# Design review: a nanobody against a DUF3253 domain-containing protein

The starting design is a 112-residue nanobody (VHH) that sits across a helix and neighbouring loops of a DUF3253 domain-containing protein from leotiomyceta.

Target sequence: MEEPRDILYSHLSNLLNTREYPKTICPSEVARALSRSDLDLLHAESWRDTMPSIRELVWAMRDAGEVEILQKGEVLENDVGLEQIKGPIRARKTQP

Starting design: EVQLVESGGGLVQAGGSLRLSCVASGITGPLINMAWYRQPPGNERDWVATIYLTITFYADSVKGRFTVSRDNAKNTLYLQMNSLEPEDTATYYCWDSIRGIWGQGTLVTVSS

Numbering is sequential along each chain, not by an antibody scheme. The binder's CDR1, CDR2 and framework Trp47 cover the target helix between Ser53 and Ala64, with CDR2 also reaching target Arg5 and Tyr9. CDR3 hydrogen-bonds to target Asp63 and runs along target Leu82 to Gln84.

All structures and binding effects here are computed, not measured, and may be mistaken. Each variant is built on, and compared with, the best design so far, called the incumbent.

## 1. Ser97→Leu

Binder Ser97, in CDR3, hydrogen-bonds to target Asp63 and pairs backbone to backbone with target Leu82. Due to the edit, the predicted interaction is severely undermined. The variant has no reliable pose. Leucine cannot donate a side-chain hydrogen bond, and its bulk probably crowds the aspartate.

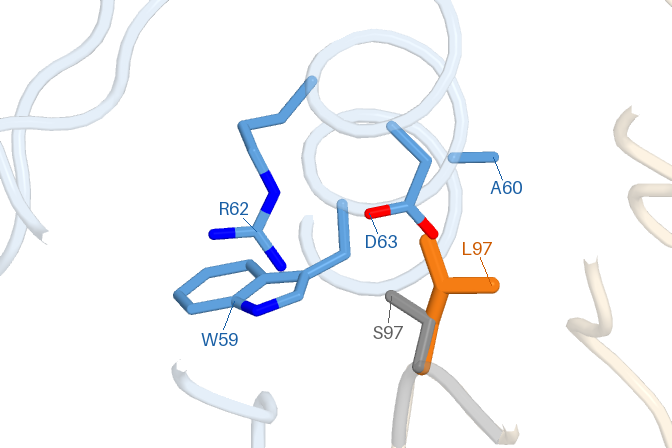
Ser97→Leu superposed near target Trp59, Arg62 and Asp63, with the old side chain gray, the new one orange and target residues blue. Here and below, any dashes link polar atoms that lie close in one sampled model; a bond that most other predictions lack is treated as absent in the text.

## 2. Phe57→Lys

Binder Phe57, in CDR2, rests against target Tyr9, Ala64 and Glu66. Lysine leaves the nanobody a much weaker predicted binder, with no dependable placement. Although a salt bridge to Glu66 looks possible, the site seems to need the ring's flat, nonpolar surface.

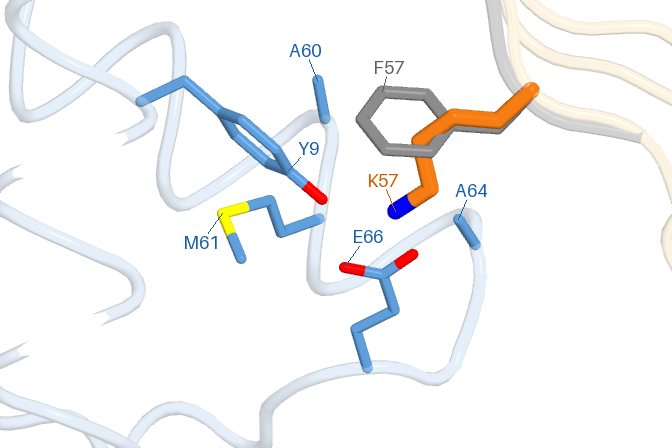
Phe57→Lys superposed near target Tyr9, Ala64 and Glu66.

## 3. Arg99→Gln

Binder Arg99, in CDR3, only grazes target Glu83 and Gln84. If the edit is tested, it should come out behind the incumbent. Glutamine grazes the same pair, so the contacts do not explain the loss. Removing a positive charge near an acidic surface may be responsible.

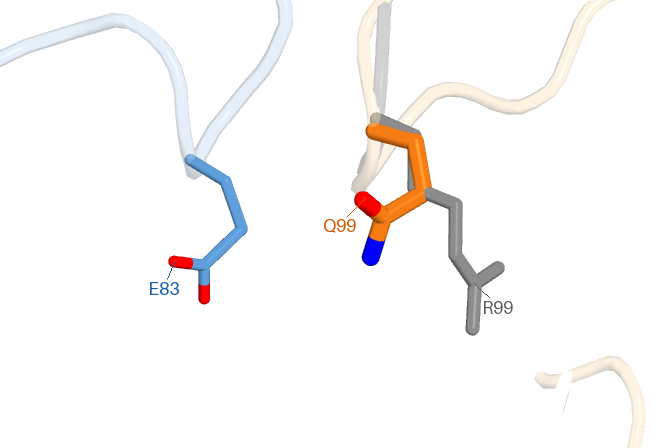
Arg99→Gln beside target Glu83.

## 4. Phe57→Trp

This edit enlarges the binder ring that lies on target Tyr9, Ala64 and Glu66. It is predicted to weaken binding. The nanobody adopts a different pose, with Trp57 against target Pro4, which suggests that the indole is too large for the original site.

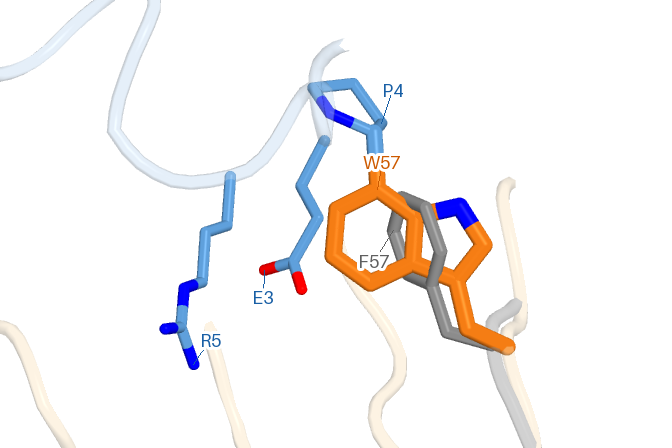
Phe57→Trp superposed near target Glu3, Pro4 and Arg5.

## 5. Tyr52→Phe

Binder Tyr52, in CDR2, lies on target Glu56, Leu57 and Ala60 and hydrogen-bonds to the backbone of target Ser53. Due to the loss of its hydroxyl, the modelled interaction is badly undermined. No convincing pose emerges. Since the ring is retained, the hydrogen bond is probably what anchors it.

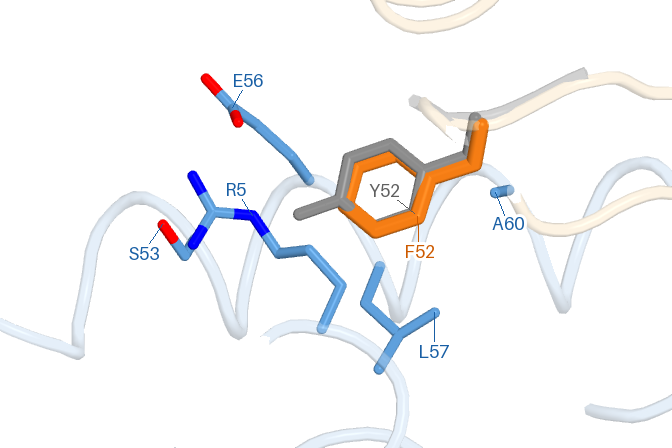
Tyr52→Phe among target Ser53, Glu56, Leu57 and Ala60.

## 6. Gly100→Ile

Binder Gly100, in CDR3, hydrogen-bonds through its backbone to target Gln84. Isoleucine is expected to leave the nanobody a far weaker binder. Its placement becomes uncertain, perhaps because a branched side chain neither fits this close to the target nor allows glycine's backbone angles.

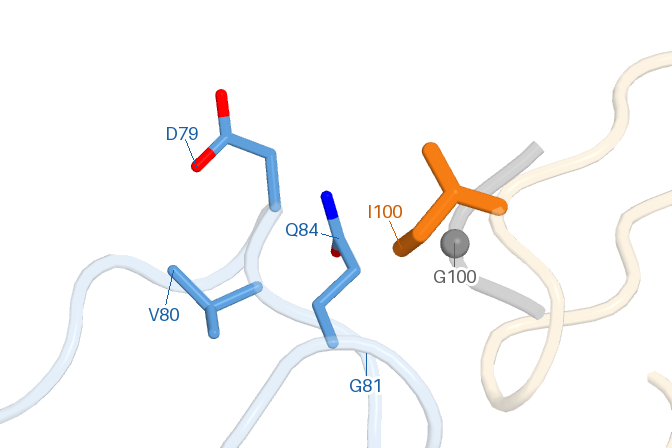
Gly100→Ile near target Asp79, Val80, Gly81 and Gln84.

## 7. Phe57→Ile

Here a branched aliphatic group replaces the binder ring contacting target Tyr9, Ala64 and Glu66. If tested, the variant should finish far behind the incumbent. It finds no trustworthy pose, so nonpolar character alone appears insufficient without the ring's shape.

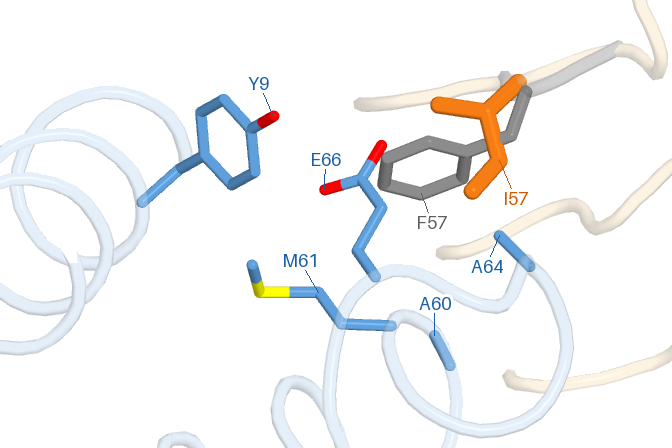
Phe57→Ile superposed near target Tyr9, Met61, Ala64 and Glu66.

## 8. Ser97→Gly

This edit removes the side chain from binder Ser97, which bonds to target Asp63 and Leu82. It sharply weakens predicted binding. Gly97 keeps the backbone pairing with Leu82 but loses the bond to Asp63. Leucine and glycine both lack serine's hydroxyl, making that the likely common cause.

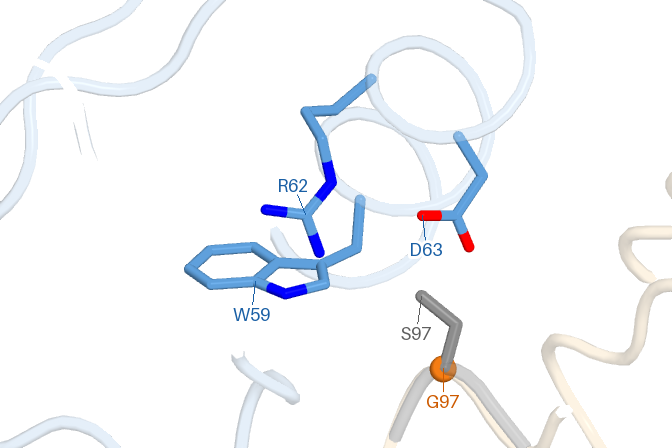
Ser97→Gly near target Trp59, Arg62 and Asp63.

## 9. Tyr52→Leu

Binder Tyr52 gives up both the ring on target Glu56, Leu57 and Ala60 and the hydroxyl bonded to target Ser53. Due to this edit, the computed interaction is heavily undermined. No reliable pose remains, consistent with the phenylalanine variant and a need for that hydroxyl.

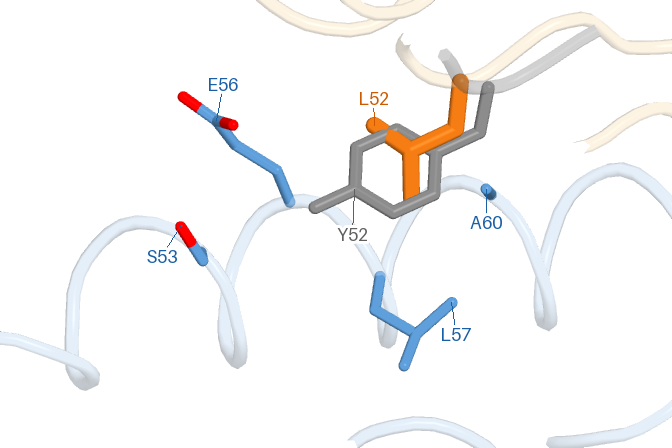
Tyr52→Leu among target Ser53, Glu56, Leu57 and Ala60.

## 10. Trp95→Tyr

Binder Trp95, in CDR3, hydrogen-bonds to target Asp63 and leans on target Asp79. Tyrosine leaves the design a much weaker binder in the prediction. Tyr95 bonds to the Asp79 backbone instead of Asp63, and binder Gly100 loses its bond to target Gln84. The hydroxyl apparently cannot stand in for the indole NH.

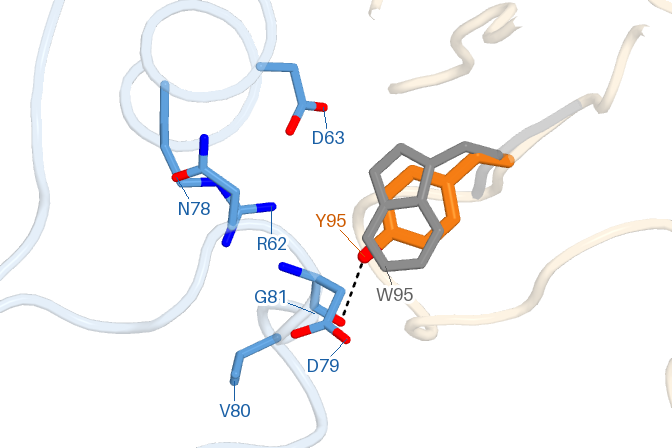
Trp95→Tyr near target Asp63, Asp79 and Val80.

## 11. Ile55→Trp

Binder Ile55, in CDR2, sits against target Arg5. If tryptophan is tested here, it should fall behind the incumbent. The pose changes, putting Trp55 on target Leu42 and His43. The large ring probably cannot occupy isoleucine's place.

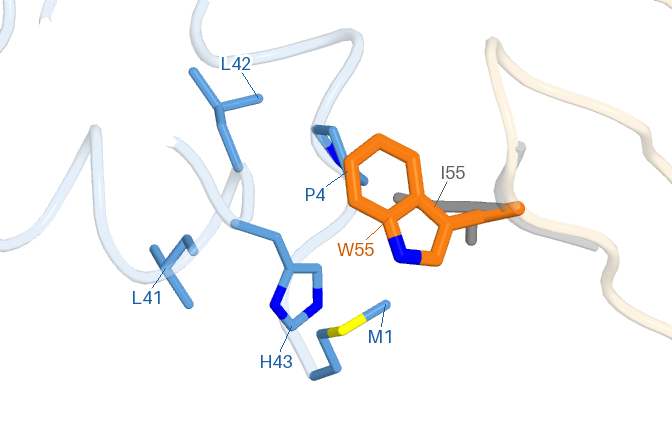
Ile55→Trp superposed near target Pro4, Leu42 and His43.

## 12. Thr50→Val

Binder Thr50, in CDR2, touches target Ala60. The edit improves predicted binding, and the variant becomes the incumbent. Val50 contacts target Ala60, Asp63 and Ala64, while binder framework Tyr37 gains a hydrogen bond to Asp63. Exchanging a hydroxyl for a methyl at nearly constant size likely suits the nonpolar patch formed by the two alanines.

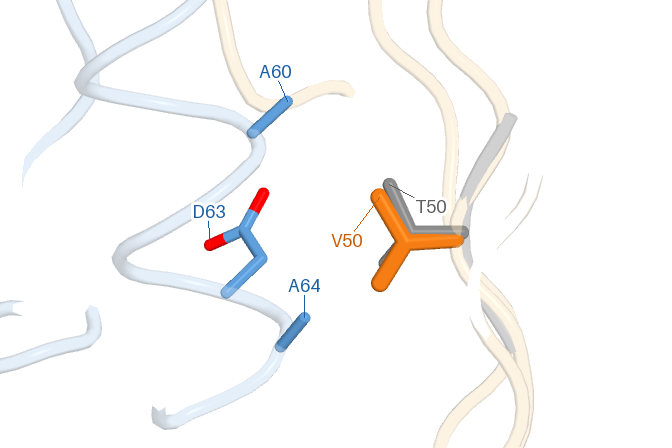
Thr50→Val against target Ala60, Asp63 and Ala64.

## 13. Ile55→Trp with Val50 in place

Binder Ile55 still contacts target Arg5 in the new incumbent. Due to the tryptophan, the predicted interaction is greatly undermined. The nanobody again sits differently, with Trp55 on target Leu41 and His43. Val50 evidently does not make the bulkier residue acceptable.

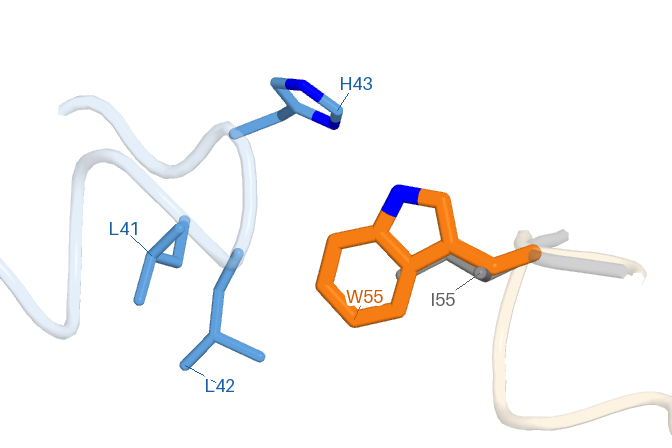
Ile55→Trp superposed near target Leu41, Leu42 and His43.

## 14. Ile55→Leu

This edit keeps the size of the binder side chain on target Arg5 but moves its branch point. It leaves the nanobody a far weaker predicted binder. In the altered pose, Leu55 merely brushes target Leu41, Leu42 and His43. Taken with the tryptophan variants, this suggests that isoleucine's particular shape matters, possibly for holding the CDR2 turn.

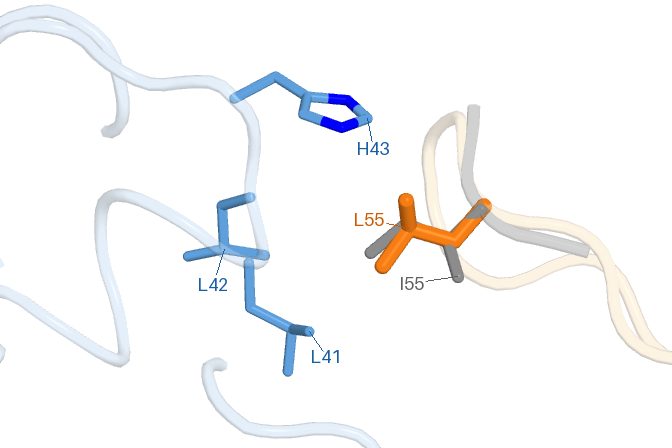
Ile55→Leu superposed near target Leu41, Leu42 and His43.

## 15. Phe57→Leu

Binder Phe57 continues to cover target Tyr9, Ala64 and Glu66. If leucine is tested there, it should trail the incumbent. The binder repositions, and Leu57 meets target Pro4. Charged, aliphatic and larger aromatic replacements all fare worse, pointing to a close fit for the phenyl ring.

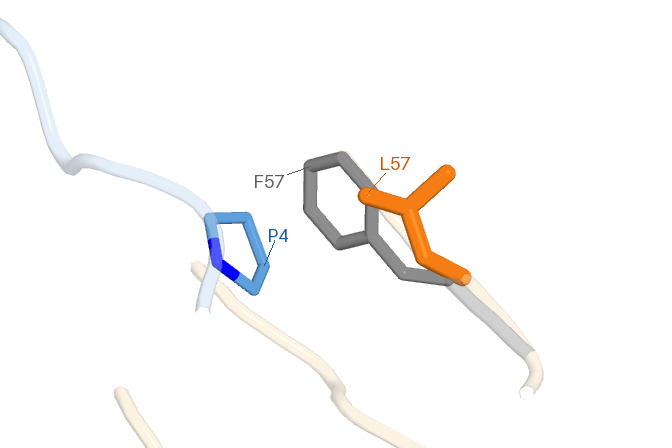
Phe57→Leu superposed near target Pro4.

## 16. Leu53→Ile

Binder Leu53, in CDR2, lies against target Arg5. The edit is computed to weaken binding. The pose shifts, taking Ile53 to target Leu8 and Ser53. Binder Tyr37 loses its hydrogen bond to target Asp63, and binder Thr54 loses one to Arg5. Branching next to the backbone may fit this position poorly.

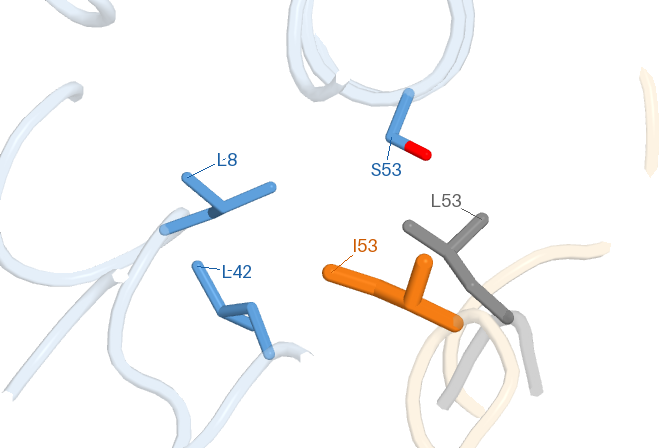
Leu53→Ile superposed near target Leu8, Leu42 and Ser53.

## 17. Asn33→Ser

Binder Asn33, in CDR1, hydrogen-bonds to the backbone of target Glu56. Due to the edit, the predicted interaction is reinforced, and Ser33 joins Val50 in the incumbent. Serine makes only glancing contact with target Glu56 and Ala60, and binder Thr54 loses its bond to target Arg5. The contacts do not account for the gain, though a smaller residue might ease crowding against the helix.

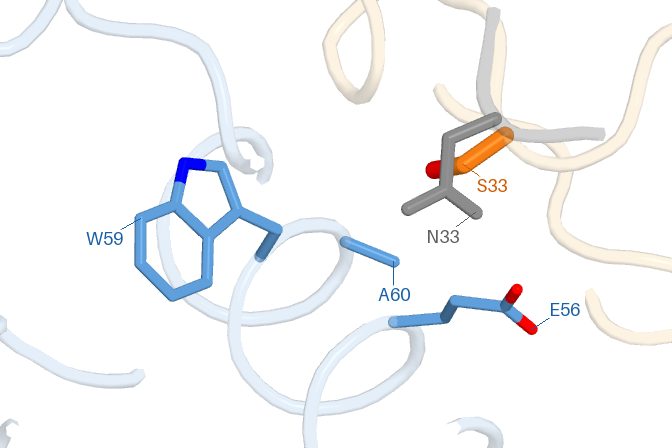
Asn33→Ser near target Glu56, Trp59 and Ala60.

## 18. Leu53→Phe

An aromatic ring replaces binder Leu53, which rests on target Arg5. This leaves the nanobody a stronger predicted binder, and the edit is kept. Phe53 stays on Arg5, binder Tyr52 now contacts it too, and binder Thr54 gains backbone and side-chain hydrogen bonds to target Glu3. A flat ring plausibly suits arginine, through stacking or cation–π attraction, better than leucine or isoleucine does.

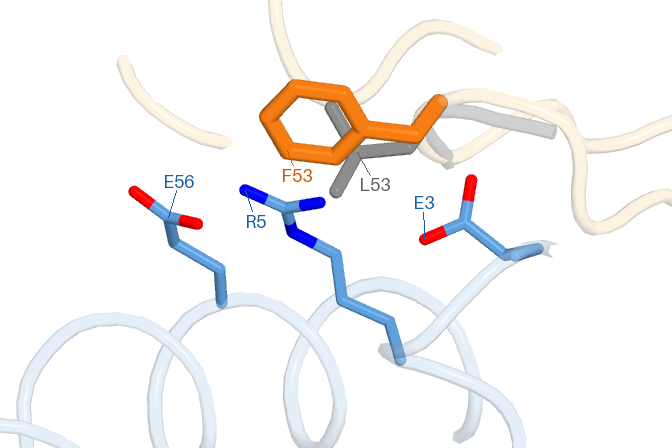
Leu53→Phe near target Glu3, Arg5 and Glu56.

## The final design and what the target favors

The best design overall carries Asn33→Ser, Thr50→Val and Leu53→Phe. Its predicted binding is far better than the starting design's, and its interface is modelled with confidence.

Final design: EVQLVESGGGLVQAGGSLRLSCVASGITGPLISMAWYRQPPGNERDWVAVIYFTITFYADSVKGRFTVSRDNAKNTLYLQMNSLEPEDTATYYCWDSIRGIWGQGTLVTVSS

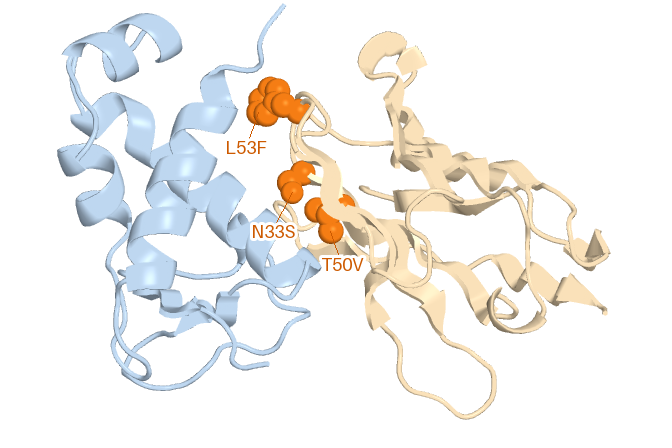
The whole final complex, with the target pale blue, the binder pale orange and the side chains that differ from the start as orange spheres.

The predictions favor surrounding target Asp63 with hydrogen-bond donors, here binder Tyr37, Trp95 and Ser97. They also favor keeping CDR3 close along target Leu82 to Gln84, with backbone bonds from binder Ser97, Ile98 and Gly100, and arginine at binder position 99.

On the target helix, the Ala60 and Ala64 patch suits nonpolar cover from binder Val50, alongside Trp47, with a small serine at binder position 33. Binder Tyr52 appears to need its hydroxyl for the target Ser53 backbone, and binder Phe57 fits best against target Tyr9, Met61, Ala64 and Glu66. Around target Glu3 and Arg5, the preferred binder arrangement is an aromatic Phe53, a hydrogen-bonding Thr54 and Ile55.

The predictions argue against removing or repositioning the donors at binder positions 52, 95 and 97, adding bulk at 97 or 100, placing isoleucine at 53, or exchanging Ile55 or Phe57, even for similar nonpolar residues.